# Tuning a nanobody against RecT

The surface this nanobody covers on RecT, a recombinase from Spiroplasma citri, is built from two helical stretches, nearby loops and a bit of strand. It mixes lysines and asparagines with nonpolar side chains, including methionine and tryptophan.

Target sequence: MNNKIELILNNSKVNNWINEKLTNQKEINLFRKNILTIYNNNPSLFDKEKINLMSVLSACVKAMLLDLPLDPNLGYAYIVPYNWKGQLQIGYKGYIL

Starting nanobody: DVQLVESGGGSVQAGGSLRLSCAASGKTSNILFMGWFRQAPGKEREGVAAGYFVDGTTYYADSVKGRFTVSLDNAENTVYLQMNSLKPEDTALYYCAAGLDYADDLLDPDSYDYWGQGTQVTVSS

A model of the two together, with the target as the first chain:
């Protein structure tokens, strides 16, 4: 499924949107890494028949702007499917930062 | 600083078809989604159909599902509305709109940042 993720990440409108949200290449590279992490943890979040794709990307950016790591084993933040959206949930450790 | 120009409106008998188009110009690189709205005299503006450019996911009002098809052309920054099996109730001024940032509901006019002037669609019985 890396082909699906590459199509999303190479979409020009997505790239322009990301460049408006993130200020440097290091953050953009982290965004791309975070999207792969989210996909590997829950691939169903990228099924457009079930989830609004832009909601997942937006939740990822939101976590990054809050400096919340998205590795699920760290307990700071998660992106979970809810109500046809990828929703950012702040874990226990995210609340005590 | 985006300009939206609708075209393709006109008059048609019930059961007929029309195809609307809307081309965006100006600073179009940030447009994430486009959609169609309509407003009949004395009624609230309502969302008709819309979609995201990233994956072509589309949304429709219940009143037009199965009859209308929205499509997006990312290269031309253009949204189309194919309207089939038209009814007199579809008579309205149809607006194109463009949104720059993620939104939960693409049929909600508050999700949109830029609007066209509208094109009239008239369906006679």
């Amino acid at each position: 499924m890396n082909n699906k993720i590459e199509l999303i990440l190479n979409n020009s409108k997505v790239n322009n949107w990301i460049n408006e949200k993130l200020t440097n290449q290091k953050e953009i590279n982290l965004f791309r890494k975070n999207i792969l992490t989210i996909y590997n943890n829950n691939p169903s979040l990228f099924d457009k028949e079930k989830i609004n794709l832009m909601s997942v990307l937006s939740a990822c950016v939101k976590a990054m702007l809050l400096d919340l790591p998205l590795d699920p084993n760290l307990g700071y933040a998660y992106i979970v499917p809810y109500n046809w959206k990828g929703q950012l949930q702040i874990g226990y450790k995210g609340y005590i930062l | 600083d985006v300009q939206l120009v609708e075209s393709g409106g006109g008059s048609v008998q019930a059961g007929g078809s029309l195809r609307l188009s809307c081309a965006a110009s100006g600073k179009t690189s940030n447009i994430l989604f486009m959609g169609w709205f309509r407003q009949a005299p004395g009624k609230e503006r309502e969302g008709v159909a819309a979609g995201y450019f990233v994956d072509g996911t589309t949304y429709y009002a219940d009143s037009v599902k199965g009859r209308f098809t929205v499509s997006l052309d990312n290269a031309e920054n253009t949204v189309y509305l194919q309207m089939n099996s038209l009814k007199p109730e579809d008579t309205a001024l149809y607006y194109c709109a463009a949104g720059l940032d993620y939104a939960d509901d693409l049929l909600d006019p508050d999700s949109y940042d830029y609007w066209g002037q509208g094109t009239q669609v008239t369906v006679s019985s």

Each trial makes one substitution in the running best and is compared with it. All structures and effects on binding are computed estimates, not measurements. Numbering is sequential along each chain rather than by an antibody scheme, and CDR1, CDR2 and CDR3 are the nanobody's binding loops.

## Trial 1: L32Y

Leu32 in CDR1 rests against the target's Trp17 and Met54. With L32Y, the binder's predicted hold loosens sharply. The variant cannot be placed reliably on the target, perhaps because tyrosine is too bulky for the space leucine fills.

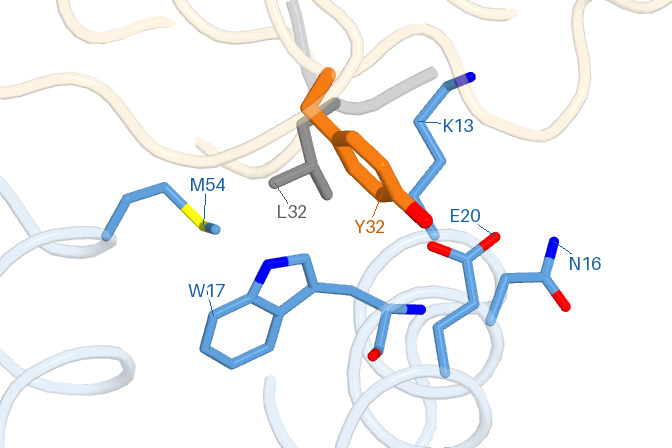
L32Y beside target Trp17 and Met54, with the old side chain gray, the new one orange and target residues blue. Throughout, dashed lines are the polar contacts of just the one model drawn; the description keeps to bonds found in a majority of the models.

## Trial 2: Y52A

Y52A removes a CDR2 ring that lies against target Met54. Predicted affinity is similar, and tyrosine stays. Alanine makes no lasting contact and a few contacts fade elsewhere, so the ring seems dispensable in this design.

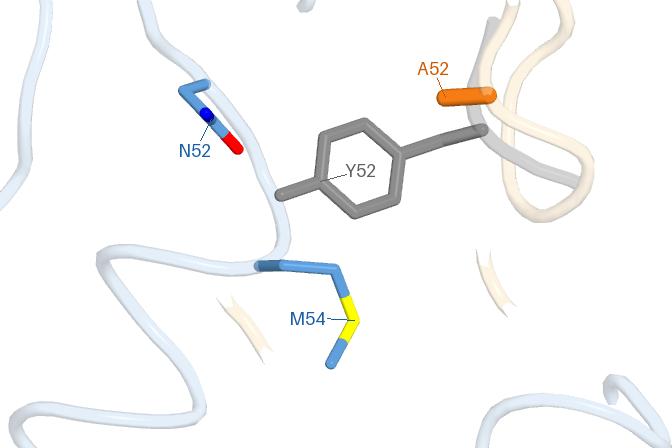
Y52A beside target Asn52 and Met54.

## Trial 3: Y102L

Tyr102 in CDR3 covers the target's Met54, Ser55 and Ser58. For the binder carrying Y102L, modelled association is strongly disfavored. No dependable binding arrangement emerges, suggesting that a branched side chain cannot replace the broad ring on this helix.

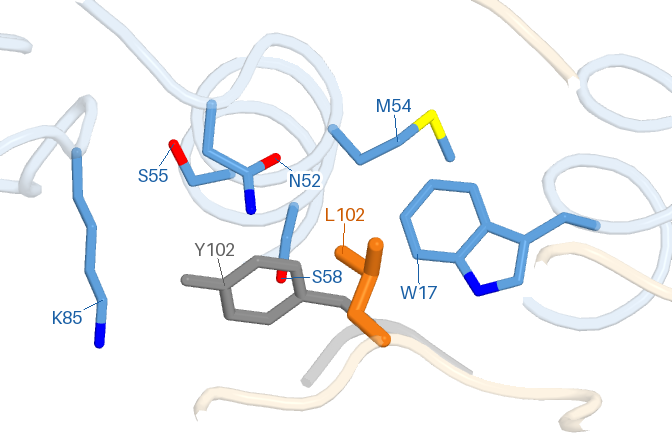
Y102L with target Met54, Ser55 and Ser58.

## Trial 4: D55S

Asp55 in CDR2 touches target Lys48 and Leu53, with a backbone hydrogen bond to the lysine. In the prediction, D55S appears to compromise binding severely. The complex is too uncertain to reveal a cause, though serine may suit this part of the loop poorly.

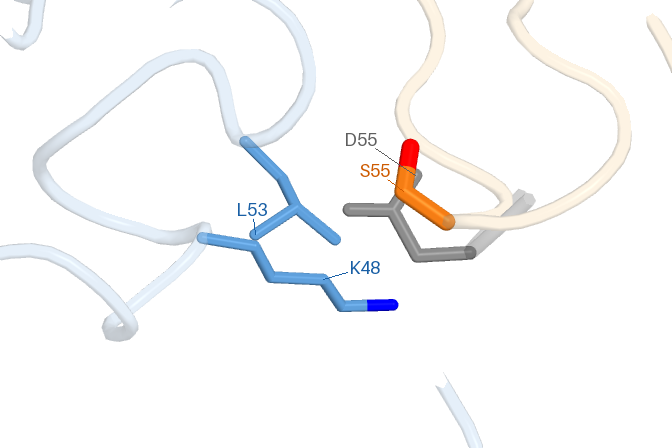
D55S laid onto the earlier design's pose, near target Lys48 and Leu53.

## Trial 5: Y59D

Y59D replaces a CDR2 tyrosine that only grazes target Asn52. The computed verdict is neutral for binding, and the substitution is not kept. Aspartate has no stable target partner, and there was probably little to lose at this position.

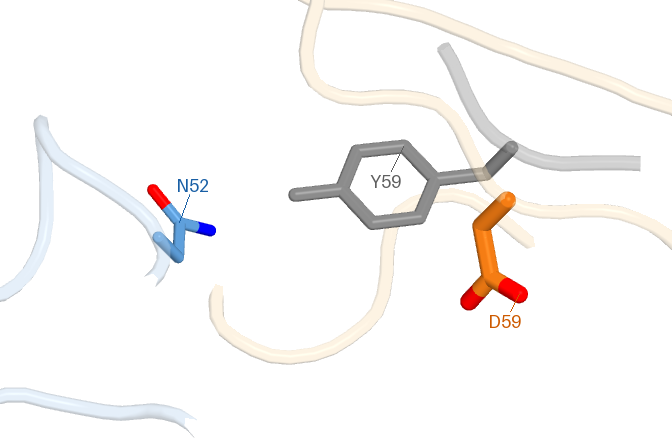
Y59D beside target Asn52.

## Trial 6: D55R

D55R reverses the charge of the binder's Asp55, next to target Lys48 and Leu53. It seems to hurt predicted binding badly, leaving no trustworthy placement. Repulsion from Lys48 could contribute, but uncharged serine also fails, so it is unlikely to be the whole story.

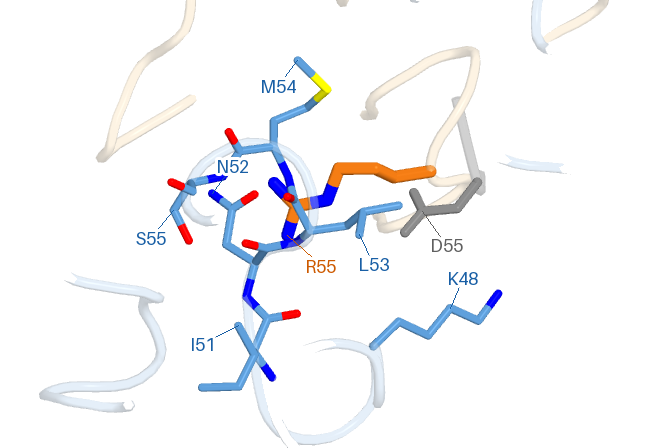
D55R laid onto the earlier design's pose, near target Lys48, Asn52 and Leu53.

## Trial 7: L32T

The binder's Leu32, against target Trp17 and Met54, now becomes threonine. With L32T, the predicted hold loosens, and the binder's position becomes uncertain. Since a larger and a smaller residue, both more polar, each lose ground, this spot probably prefers a medium nonpolar side chain.

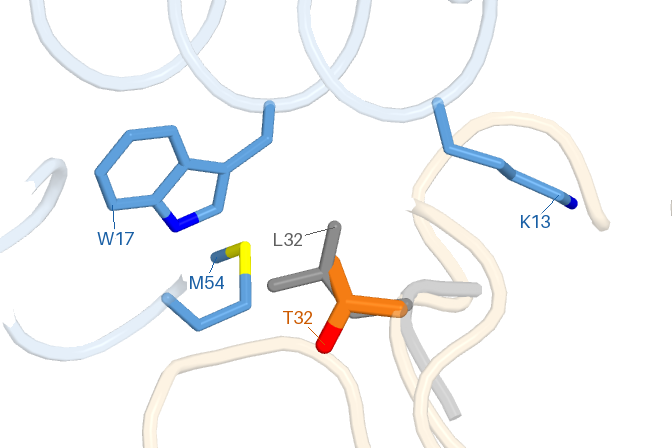
L32T with target Lys13, Trp17 and Met54.

## Trial 8: T57F

Thr57 in CDR2 just brushes target Lys48. Variant T57F has higher predicted affinity and becomes the running best. The ring settles against target Ile51 and Asn52, and the binder's Tyr52 also reaches Asn52. The newly covered surface plausibly outweighs the loss of backbone hydrogen bonds to target Asn11 and Lys48.

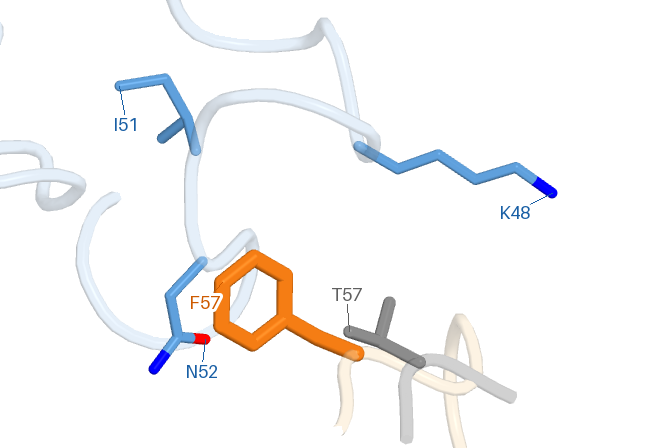
T57F with target Lys48, Ile51 and Asn52.

## Trial 9: F53W

Phe53 in CDR2 leans on target Lys13. With F53W, modelled association is on par with the running best, so phenylalanine stays. Tryptophan meets the same lysine, while the binder's Leu32 and Asn77 lose touch with it. The larger ring apparently adds nothing overall.

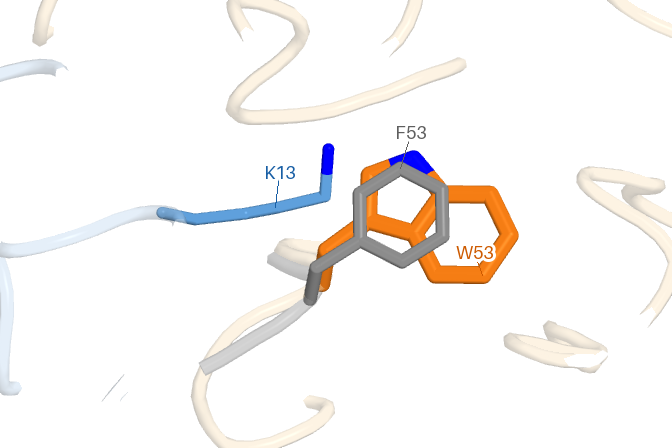
F53W beside target Lys13.

## Trial 10: F57L

F57L puts leucine in place of the binder's new ring, which covers target Ile51 and Asn52. It appears to compromise predicted binding. Leucine keeps Asn52 but loses Ile51, supporting the idea that phenylalanine's reach and shape matter beyond being nonpolar.

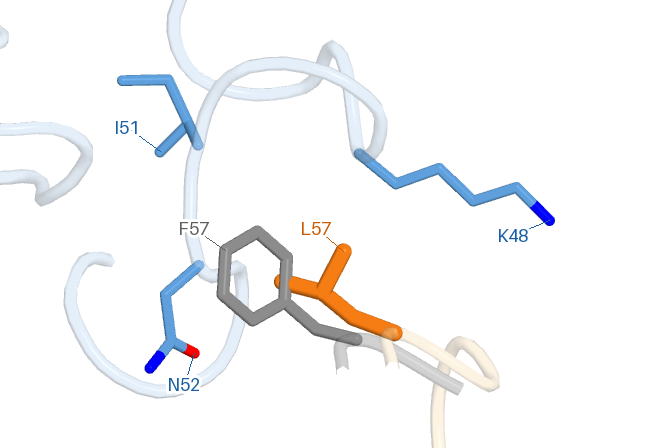
F57L with target Lys48, Ile51 and Asn52.

## Trial 11: D101V

Asp101 in CDR3 forms a hydrogen bond with target Trp17 and a salt bridge with Lys21. D101V is computed to be strongly destabilizing for binding. No convincing complex results, probably because valine can neither accept that hydrogen bond nor pair with the positive charge.

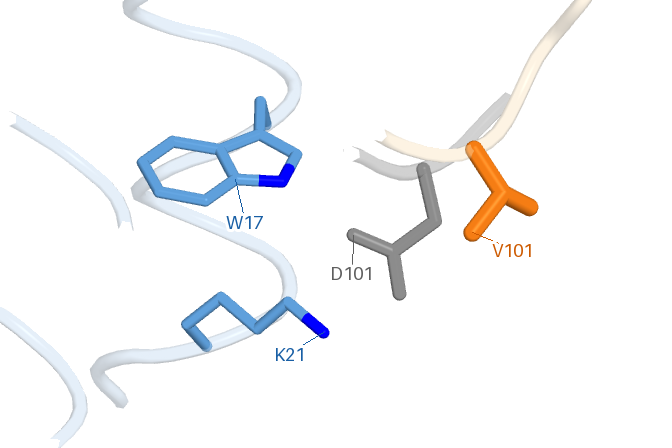
D101V with target Trp17 and Lys21.

## Trial 12: D55G

In the running best, the binder's Asp55 touches target Leu53 but no longer bonds to Lys48. D55G seems to help predicted binding greatly and is carried forward. Glycine only skims those residues, and some packing disappears elsewhere, so contacts do not explain the gain. Glycine may allow a backbone turn that is strained with aspartate, serine or arginine.

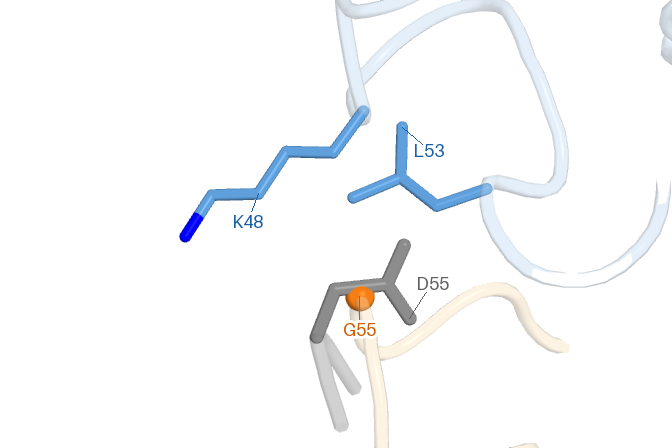
D55G with target Lys48 and Leu53.

## Trial 13: G55S

G55S restores a small side chain where the binder's glycine skims target Lys48 and Leu53. The predicted hold loosens markedly. Serine bonds to target Asn52 and touches Leu53, but its neighbor Val54 loses contact with target Met54. A shifted loop may cost more than the new hydrogen bond provides.

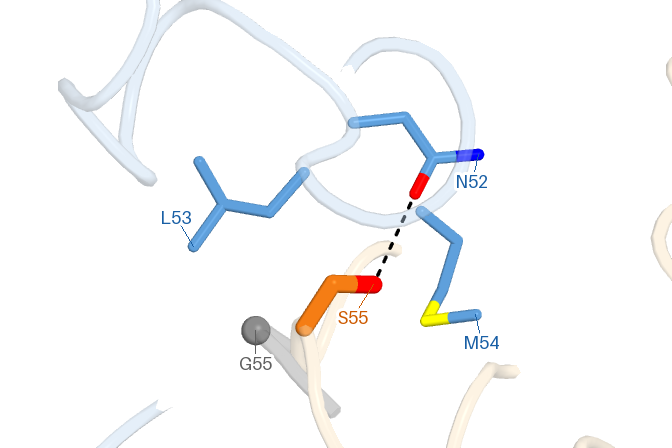
G55S with target Asn52, Leu53 and Met54.

## Trial 14: I31V

Ile31 in CDR1 makes a backbone hydrogen bond with target Lys13. Variant I31V has similar predicted affinity and is not adopted. The bond persists, presumably because it does not depend on side chain length.

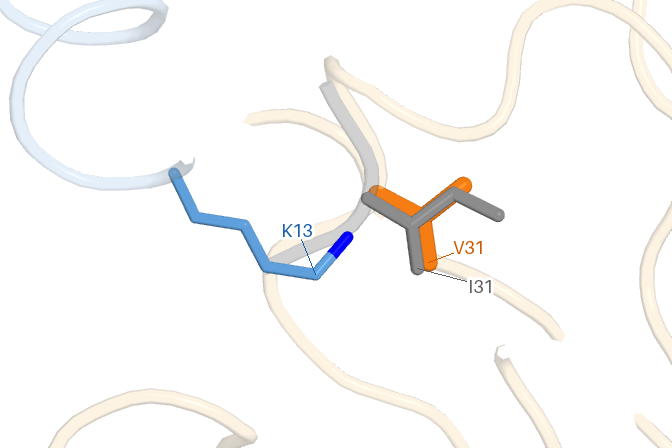
I31V beside target Lys13.

## Trial 15: Y102N

Y102N swaps the binder's ring over target Met54, Ser55 and Ser58 for a small amide. Modelled association is strongly disfavored relative to the running best. Asparagine still reaches Met54 and Ser58 but misses Ser55. Together with the leucine result, this suggests a need for a broad aromatic face.

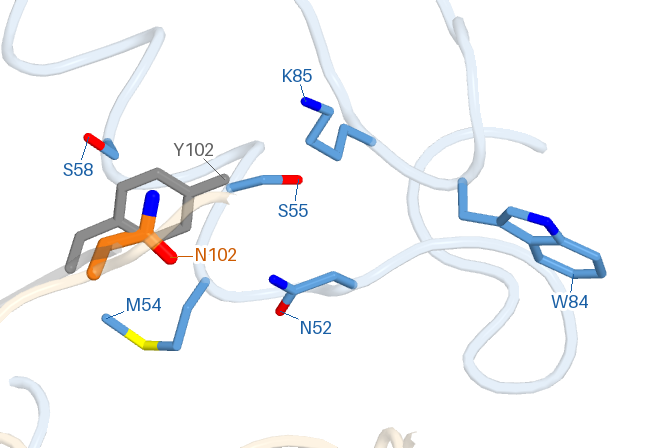
Y102N with target Met54, Ser55 and Ser58.

## Trial 16: S29N

Ser29 in CDR1 hydrogen-bonds to target Asn16 through backbone and side chain. S29N appears neutral in the prediction, and serine stays. Asparagine only brushes target Ser12, Lys13 and Asn16, but the binder's Asn30 gains a bond to Asn16, which may compensate.

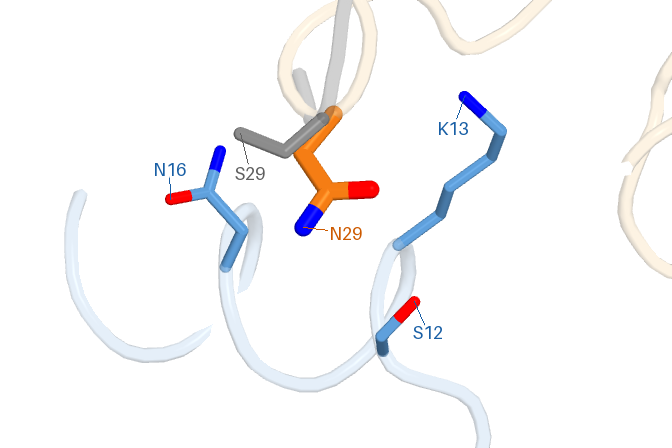
S29N with target Ser12, Lys13 and Asn16.

## Trial 17: Y52R

The binder's Tyr52 now lies against target Asn52 and Met54. The computed verdict on Y52R is strongly destabilizing for binding. Arginine retains only Asn52, and the binder's Tyr59 loses its hydrogen bond to that residue. Because alanine is tolerated in the starting design, the long charged chain may be more at fault than the missing ring.

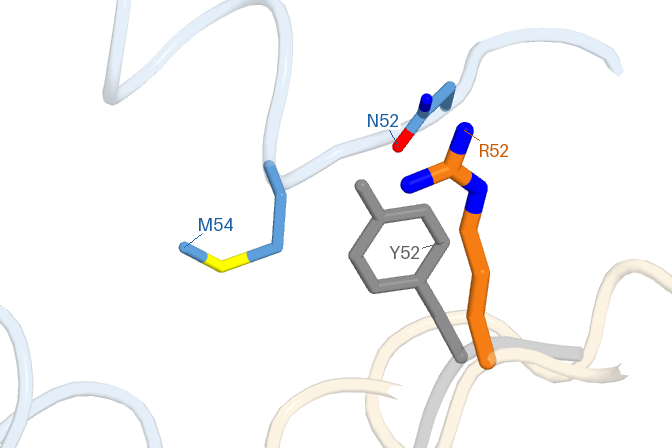
Y52R with target Asn52 and Met54.

## Trial 18: L106P

Leu106 in CDR3 has no persistent contact with the target. L106P seems to help predicted binding and joins the running best. Proline makes no lasting contact either, though the binder's Phe57 now also reaches target Lys50. The effect is presumably indirect, perhaps because proline restricts the backbone and steadies CDR3.

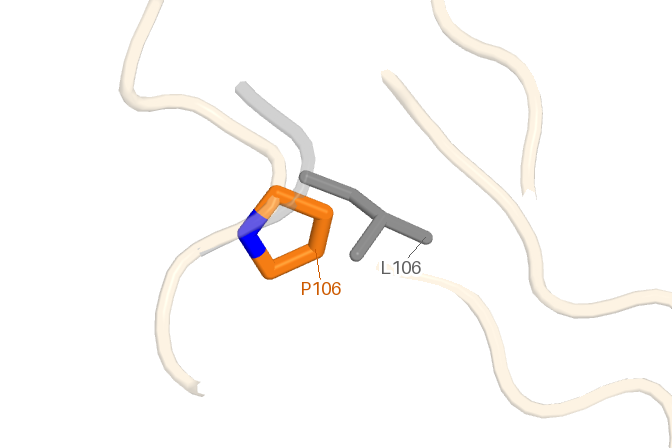
L106P, with no target residue close enough to be drawn.

## Trial 19: S29D

S29D adds a negative charge where the binder's Ser29 makes a backbone hydrogen bond with target Asn16. The predicted hold is essentially unchanged, and serine is retained. Aspartate keeps the bond, suggesting that the side chain matters little here.

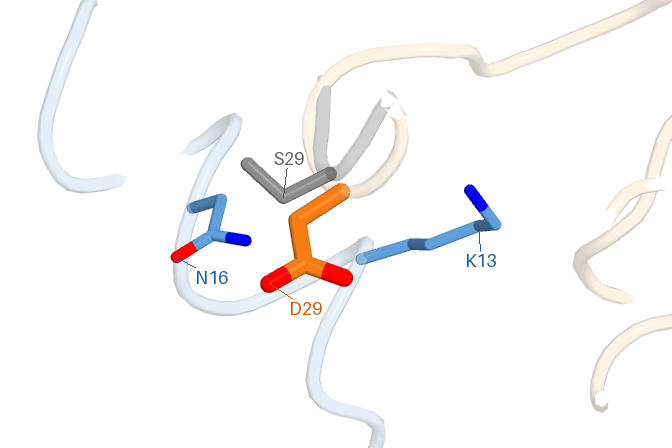
S29D with target Lys13 and Asn16.

## The resulting design

The best design overall carries D55G/T57F/L106P. It is predicted to bind far better than the starting nanobody, with a confidently modelled interface.

Final sequence: DVQLVESGGGSVQAGGSLRLSCAASGKTSNILFMGWFRQAPGKEREGVAAGYFVGGFTYYADSVKGRFTVSLDNAENTVYLQMNSLKPEDTALYYCAAGLDYADDPLDPDSYDYWGQGTQVTVSS

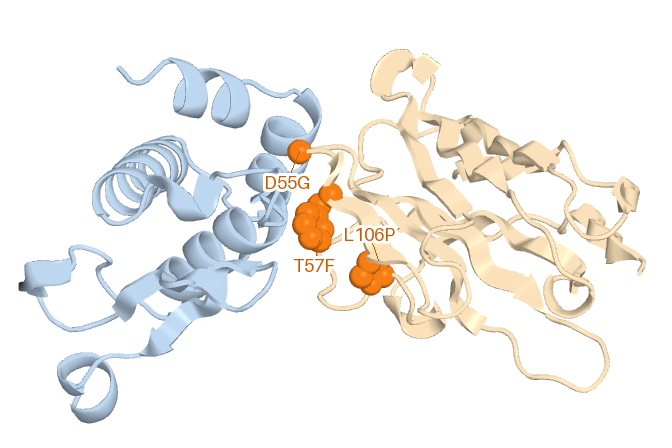
The final complex, with the target pale blue, the binder pale orange and the side chains changed by D55G/T57F/L106P as orange spheres.

## What this target wants from a binder

The predictions favor surrounding target Met54 with all three loops, through the binder's Leu32, Tyr52, Val54 and Tyr102. Among the residues tried, position 32 does best with a medium nonpolar side chain and position 102 with an aromatic ring. An acidic residue at 101 suits target Trp17 and Lys21.

In CDR2, they favor glycine at 55 and phenylalanine at 57, whose ring ends up against target Lys50, Ile51, Asn52 and Trp84. Proline at 106 is favored without directly engaging the target. Binder positions 29, 31 and 53 tolerate the substitutions tried. So does 59, although it is tested before its tyrosine bonds to target Asn52.

The predictions argue against arginine at 52 or 55, serine at 55, tyrosine or threonine at 32, valine at 101, and giving up the rings at 57 or 102.